User: What surface does this minibinder cover on its target, a bacterial DUF4440 domain-containing protein?

Target: MKTLPFLLYLLLISSSAFSQNPLNTKGESQEIINLIGSYSTARETKDTVLLKEILVEDVDQLVSSGVWRKGIDEAVKGMMESSAQNPGDRILKVESIRFLNPDAAIVDARYEIKNASGIVRKMWSTFVVVTETEQWKISAIRNMLPVGN

Starting binder: MSANEKLVEALKEYGKKTGKENTEDYKDLLRQLETAEKNGRDPLEFLESIIIKAQRRRTPQSRRLLPFALEAYAYLAEARRRM

Computed backbone of the complex, before any changes:
């Protein structure tokens, strides 16, 4: 009868669903920061299983060279090829999160690659993140290498 | 077949039996429960966490998800009971 107490519990907390509490974005922001951290870890460790857990099926990525990767398989393949060809320590730091609605946000992050010589290349990565079954996931990735000096 | 694997199979049976196997909500939920199972997590406890979060967040997506997630939970709980 373990499921009966759980269902009764759900009925009790459902009665508070008419509360007028505003959406609290602080907890959602922390979850999104953790999502971007998981993306960074998956890239560093070449963990394709984790990448597929945190990307939506129809994810797309525009890399700084202007190449598109469309769909989860193409995106993950391209990420693995890029990591193999461009070794270095990668740092991805969330700078801002802007909620479009409770289930979608734009994330701007600084993306830095430090090579073996200690030279740091700096880019921006913009993510669109969405929820799927109450889990934040990456829906789009846009990498931008600033031009000029 | 492990108990966790049997629960994922029960969700597949639910999808076929209810005609929901081609809906996006079902496909998303199945993908997440398969991931939970592969990582050694109990799929029923994971589904509980999804339901609790949906009730707390009360977004339009949460409201659409909740009846479906509760029905799936009841089906999987019965499957566990029969193990």
């Amino acid at each position: 009868m373990k499921t009966l107490p759980f269902l009764l519990y759900l009925l009790l907390i459902s009665s508070s669903a008419f509360s007028q509490n505003p959406l609290n974005t602080k907890g959602e922001s922390q979850e999104i920061i953790n999502l971007i951290g998981s993306y960074s870890t998956a890239r560093e460790t070449k963990d394709t299983v984790l990448l597929k857990e945190i990307l939506v099926e129809d994810v797309d990525q525009l890399v700084s060279s202007g190449v598109w990767r469309k769909g989860i398989d193409e995106a993950v393949k391209g990420m693995m090829e890029s990591s193999a060809q461009n070794p270095g320590d990668r740092i991805l730091k969330v700078e801002s999160i802007r909620f479009l609605n409770p289930d979608a946000a734009i994330v701007d992050a600084r993306y830095e690659i430090k090579n073996a010589s200690g030279i740091v290349r700096k880019m921006w990565s913009t993510f669109v993140v969405v929820t799927e079954t109450e889990q934040w996931k990456i829906s789009a990735i846009r990498n931008m290498l600033p031009v000029g000096n | 077949m492990s108990a966790n694997e049997k629960l994922v199979e029960a969700l597949k049976e639910y999808g076929k039996k209810t005609g929901k196997e081609n809906t996006e909500d079902y496909k998303d939920l199945l993908r997440q429960l398969e991931t939970a199972e592969k990582n050694g997590r109990d799929p029923l406890e994971f589904l509980e966490s999804i339901i609790i979060k949906a009730q707390r967040r009360r977004t339009p997506q949460s409201r659409r998800l909740l009846p479906f997630a509760l029905e799936a939970y009841a089906y999987l709980a019965e499957a566990r009971r029969r193990m």

Expert: It covers a largely acidic surface around the target's T131 to Q135 stretch, flanked by E28, E31, E53, P102 and D103. The 83-residue binder meets it with helices 2, 3 and 4 and a connecting loop. All structures and outcomes here are computed, and none has been measured in an experiment.

User: Each trial alters the binder and is compared with the baseline, the best design so far. What does T35K do?

Expert: It is predicted to weaken binding. T35, on binder helix 2, rests against target E53, and with lysine there the binder has no reliable placement. A positive charge near a glutamate looks attractive, but the contacts do not reveal why it fails to help.

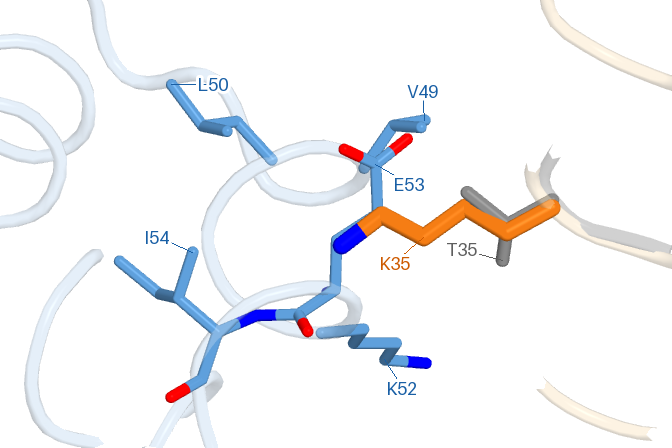
T35K is overlaid on the baseline pose, with the old side chain gray, the new one orange, and target residues including V49, K52 and E53 blue. These views use one predicted model apiece and draw its polar contacts as dashes; the text goes by what most predictions agree on, which may be fewer bonds.

User: What about L29R, on the same helix?

Expert: Predicted affinity is lower. Binder L29 only grazes target T133, yet the arginine variant has no dependable pose. Leucine may help hold the binder's helices together, a job poorly suited to a charged side chain.

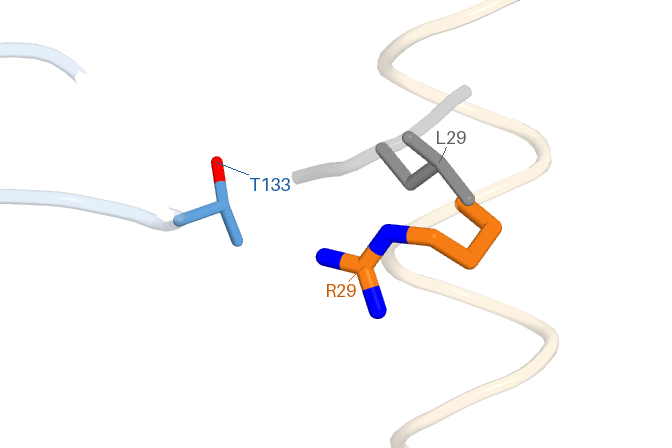
L29R is shown beside target T133.

User: And Q61R, on helix 4?

Expert: Predicted binding is about the same, so the baseline stays. Binder Q61 lies against target D103 and hydrogen-bonds to T131. Arginine keeps these contacts, adding a salt bridge to D103 and a hydrogen bond to the T131 backbone. Elsewhere, binder L65 gains contact with target E134, while binder T59 stops resting on D103. The gains and the loss may offset each other.

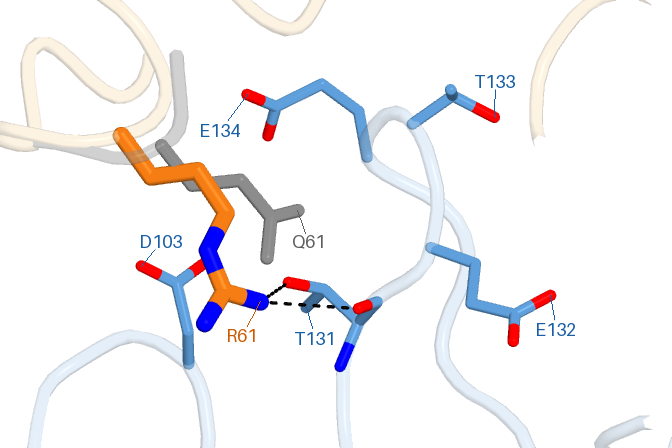
Q61R is shown with target D103 and T131 to E134.

User: How do L29T and E48I fare together?

Expert: The pair is predicted to bind worse. In the baseline, binder L29 brushes target T133, and E48 on binder helix 3 touches target F6. The variant cannot be placed with any certainty, and the two swaps' effects cannot be separated.

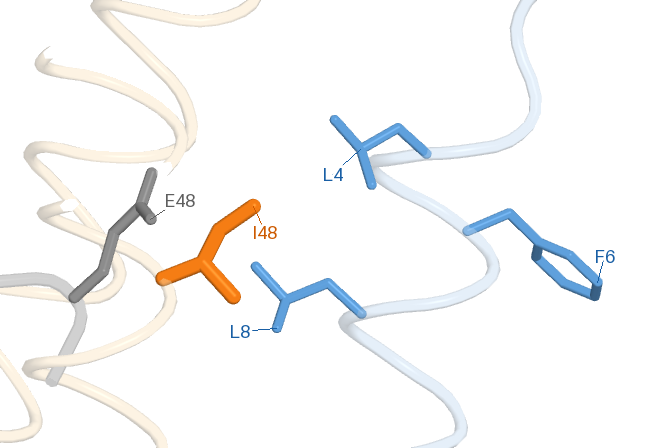
E48I is shown with target L4, F6 and L8.

User: What happens with I50L?

Expert: Predicted affinity drops. I50, on binder helix 3, sits against target E134, and leucine leaves the binding arrangement uncertain. The two side chains are equal in size but branch differently, so shape may matter here.

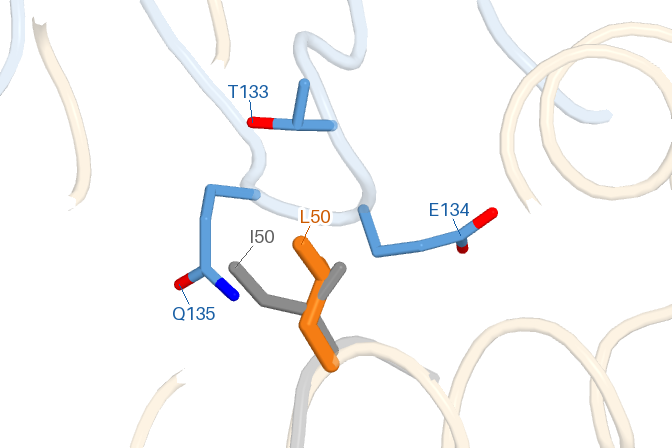
I50L is overlaid on the baseline pose near target T133, E134 and Q135.

User: And R31K?

Expert: Predicted affinity is essentially unchanged, and arginine stays. R31, on binder helix 2, hydrogen-bonds to the backbone of target L55 and forms a salt bridge with E132. Lysine pairs with target E57 instead, and both sit near the like charge of target K137. The new pairing may compensate for what is lost.

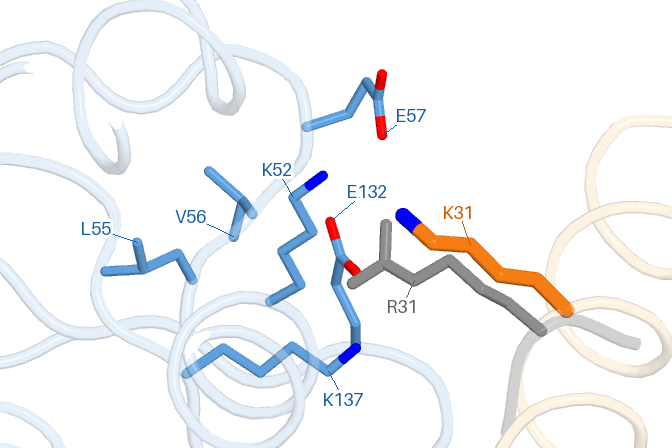
R31K is shown with target L55, E57, E132 and K137.

User: What about Q32K with R57Y?

Expert: Together they are predicted to weaken binding. Q32, on binder helix 2, hydrogen-bonds to target T133 and the E132 backbone and touches Q135. R57, on binder helix 3, forms salt bridges with target E28, D103 and E134 and hydrogen-bonds to the P102 backbone. No trustworthy pose emerges for the variant, and this trial alone cannot assign the blame.

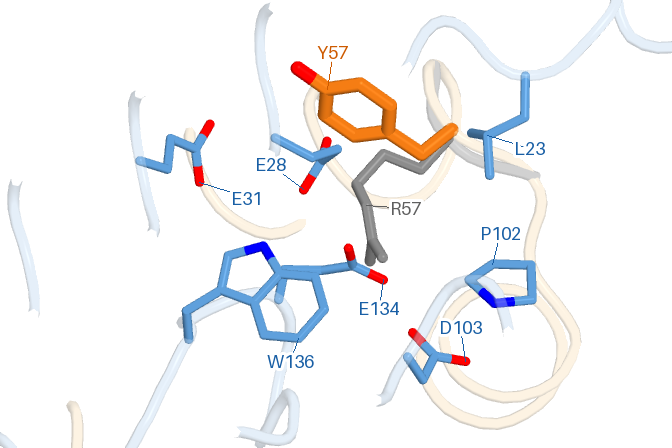
R57Y is overlaid on the baseline pose near target E28, E31, D103 and E134.

User: What does R57K do?

Expert: It is predicted to bind worse, with no settled position on the target. Lysine keeps the charge, but arginine's broad, flat tip can donate hydrogen bonds in several directions. That is probably how it engages target E28, D103 and E134 at once.

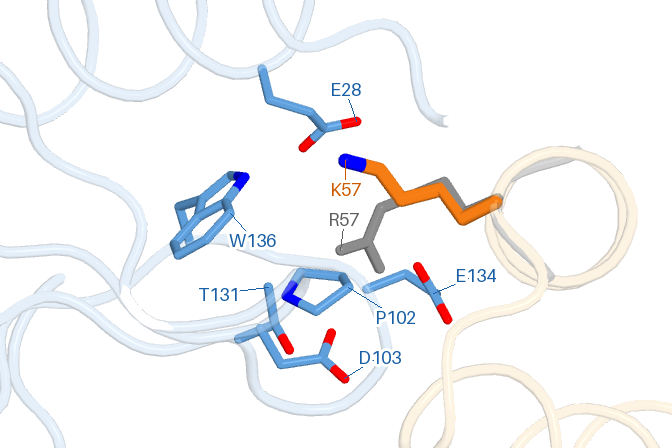
R57K is overlaid on the baseline pose among target E28, P102, D103 and E134.

User: And R57Y by itself?

Expert: Predicted affinity is lower, so this swap is harmful even without Q32K. Tyrosine cannot replace arginine's salt bridges, and the binder's placement becomes unclear. Together with the lysine result, this suggests the acidic cluster needs both arginine's charge and its shape.

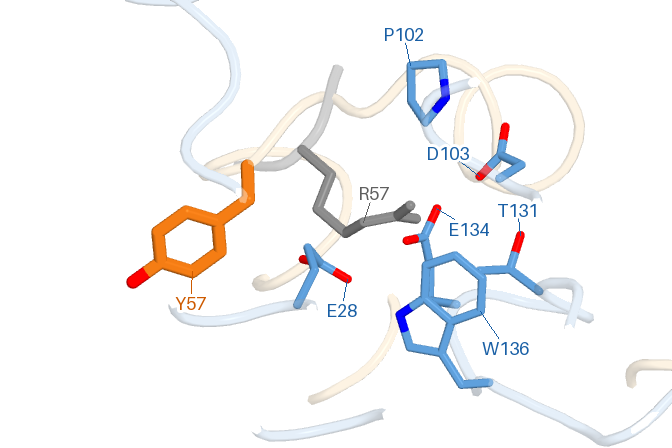
R57Y is overlaid on the baseline pose among target E28, P102, D103 and E134.

User: How does T59W fare?

Expert: The swap is predicted to weaken binding. T59, in the loop between binder helices 3 and 4, nestles against target P102 and D103 and hydrogen-bonds to D103. The tryptophan variant lacks a reliable pose, perhaps because the hydroxyl is gone or the rings crowd the loop.

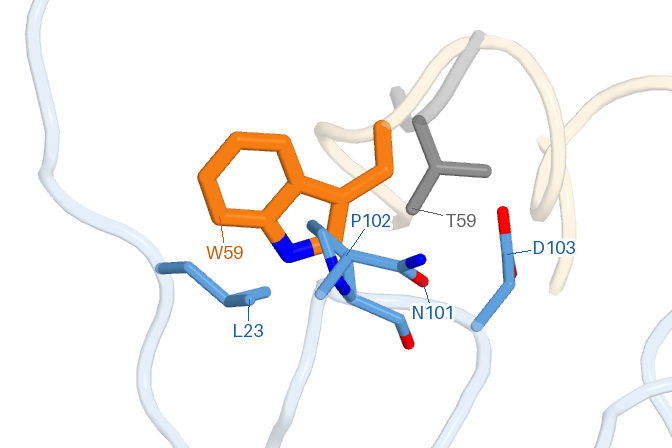
T59W is overlaid on the baseline pose beside target P102 and D103.

User: What about I50K and Q55K, both on helix 3?

Expert: This variant is predicted to bind worse. Binder I50 originally leans on target E134, and binder Q55 hydrogen-bonds to target S14. With both lysines, the complex is too uncertain to read contacts from, and neither swap can be singled out.

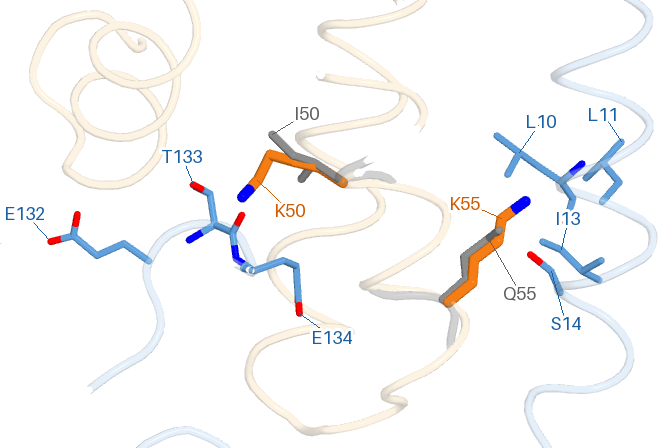
I50K and Q55K are overlaid on the baseline pose near target S14, T133 and E134.

User: What does T35F do?

Expert: It is predicted to bind far better and becomes the baseline. Where threonine touches only target E53, phenylalanine lies against both K52 and E53. Charged residues have hydrocarbon stems, and the ring probably gains by covering these along the target helix.

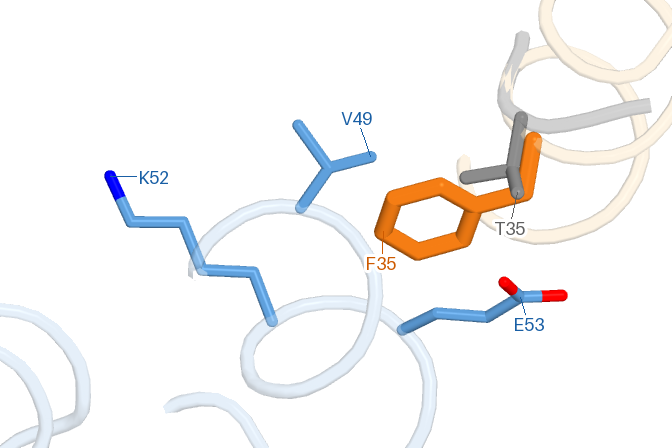
T35F is shown with target V49, K52 and E53.

User: From there, what about F35W with L70V?

Expert: Predicted affinity is lower. Tryptophan keeps the contact with target E53 but loses K52. On binder helix 4, L70 has no lasting target contact, and valine only skims target Y9. Binder D28 also loses its packing against target E132, and binder Q32 loses a hydrogen bond it makes to target K137 in this baseline. The larger ring may fit less well, though L70V could contribute.

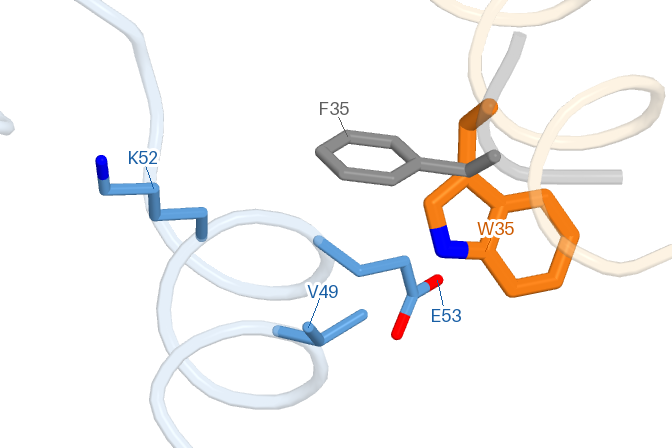
F35W is shown with target V49, K52 and E53.

User: And F35M with R81P?

Expert: These swaps are predicted to weaken binding, although binder R56 gains a salt bridge to target E31. Methionine touches target E53 but, like tryptophan, misses K52. Binder position 81 makes no persistent target contact before or after, but proline could disturb helix 4. Either swap might be responsible.

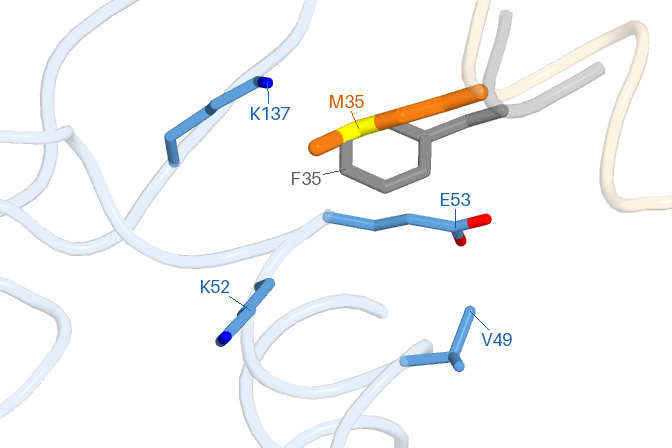
F35M is shown with target V49, K52, E53 and K137.

User: What happens with D28Y?

Expert: Predicted affinity is far lower. D28, on binder helix 2, lies against target E132 despite their shared negative charge. Tyrosine removes that repulsion, yet the binder no longer takes up a clear position. A bulky ring may not fit here.

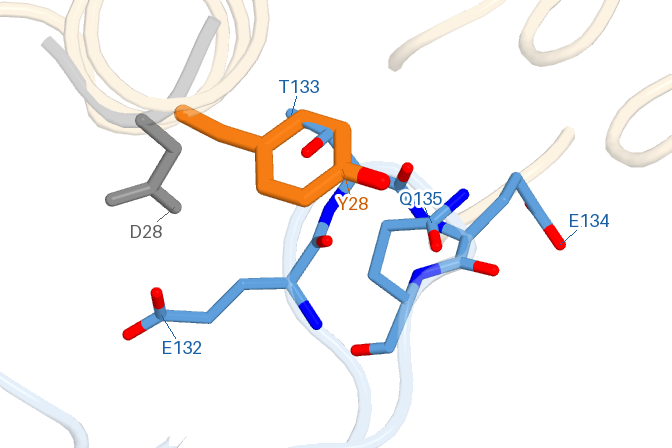
D28Y is overlaid on the baseline pose near target E132 to Q135.

User: How does Q61R fare now that the baseline carries F35?

Expert: Here it is predicted to bind worse. Arginine keeps glutamine's contact with target D103 and its hydrogen bonds to T131, but forms no salt bridge this time. Binder Q32 switches its hydrogen bond from target K137 to T133, and binder R57 gains packing against target E28. These shifts do not clearly explain the decline, but a swap's effect can evidently depend on the rest of the design.

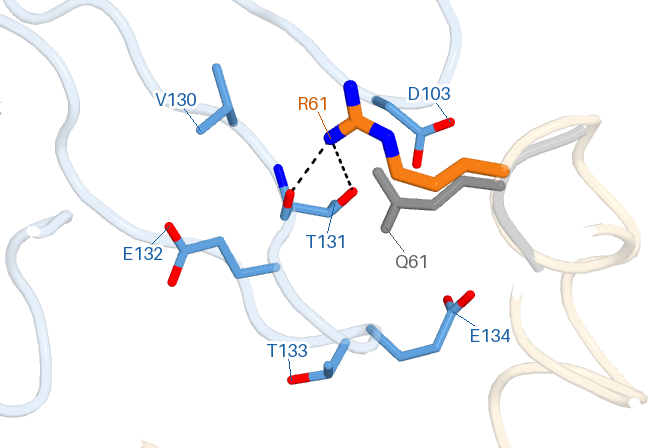
Q61R is shown with target D103 and V130 to E134.

User: What about N39R?

Expert: It is predicted to strengthen binding and is carried forward. N39, one turn from F35 on binder helix 2, hydrogen-bonds to target E53. Arginine lies along that glutamate and forms a salt bridge with it, so its length and charge probably both help.

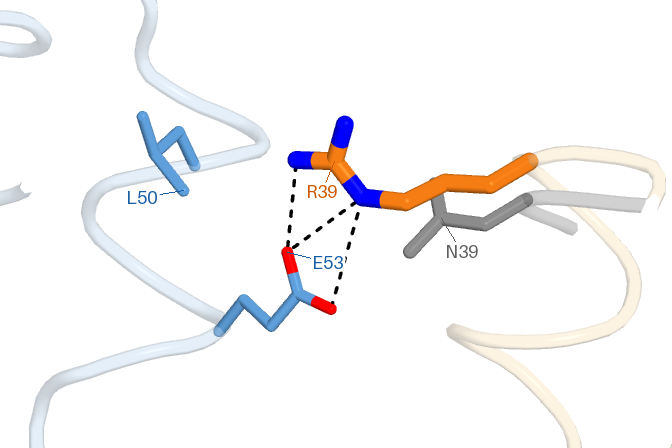
N39R is shown with target L50 and E53.

User: And D28K?

Expert: Predicted affinity is higher, and the swap joins the baseline. Lysine keeps the contact with target E132 and turns a repulsion into a salt bridge, although binder R57 loses its packing against target E134. Given the tyrosine result, the benefit seems to come from a flexible, oppositely charged side chain, and not simply from removing aspartate.

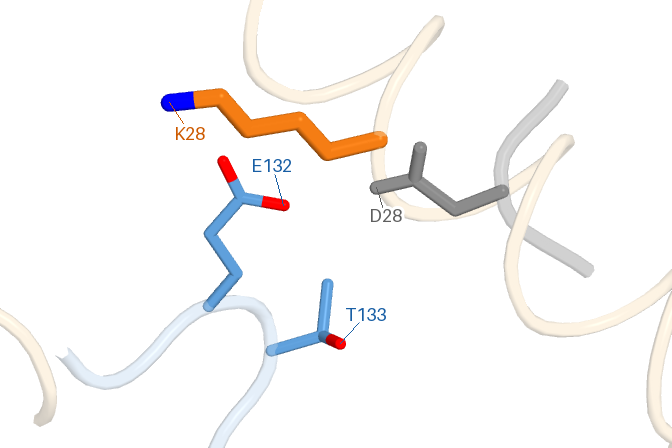
D28K is shown with target E132 and T133.

User: What do I52E and A69L do together?

Expert: The pair is predicted to bind better, and both are kept. Position 52, on binder helix 3, has no sustained target contact either way. On helix 4, A69 has none either, while leucine just reaches target T133. Binder L65 loses its contact with T133, and binder R31 is no longer close to the like charge of target K137. A subtle repositioning may help, but the contacts offer no clear explanation, and neither swap can take the credit alone.

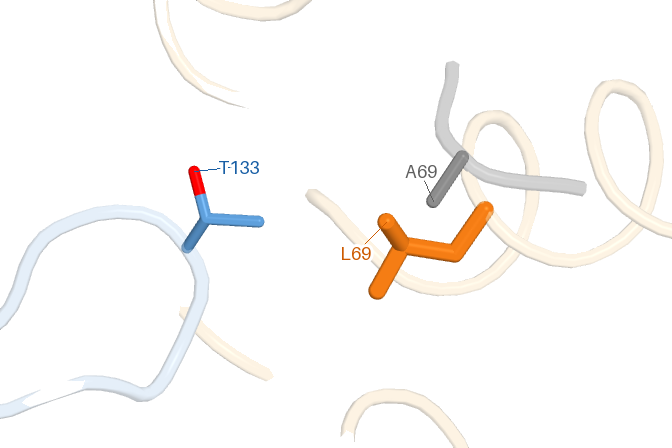
A69L is shown beside target T133.

User: Which design ranks best overall?

Expert: The one carrying D28K, T35F, N39R, I52E and A69L. It is predicted to bind far better than the start, with a well-defined modelled interface.

Its sequence is: MSANEKLVEALKEYGKKTGKENTEDYKKLLRQLEFAEKRGRDPLEFLESIIEKAQRRRTPQSRRLLPFLLEAYAYLAEARRRM

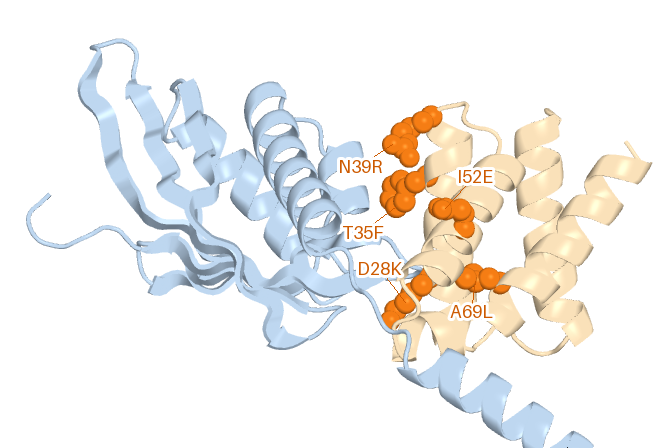
The whole final complex is shown with the target pale blue, the binder pale orange, and side chains that differ from the start as orange spheres.

User: So what does this target want from a binder?

Expert: The predictions favor well-placed positive side chains facing its acidic residues, plus an aromatic ring against the helix bearing E53. On binder helix 2, that means phenylalanine at 35, which covers target V49, K52 and E53 in the final complex, and arginine at 39 to pair with E53. Lysine is favored at 28, beside target E132, though the final model retains their contact without the salt bridge. Position 31 accepts arginine or lysine, and binder Q32 supplies a hydrogen bond to target K137.

On helix 3, the predictions favor arginine at 57, amid target E28, D103 and E134, and isoleucine at 50, against target T133 and E134. In the following loop and helix, they favor a small, polar threonine at 59 and glutamine at 61, both beside target D103. Binder K53, A54 and S62 also contact target E134, with K53 bridging to target E31, but no trial varies them. Binder E52 and L69 are supported only as a pair.

The predictions argue against bulky rings at binder positions 28, 57 and 59, against replacing L29 with arginine, and against assuming that R57K or I50L is harmless because the chemistry is similar. Nor does positive charge help everywhere: lysine at 35 lowers predicted affinity while arginine at 39 raises it, although both positions face the same target glutamate.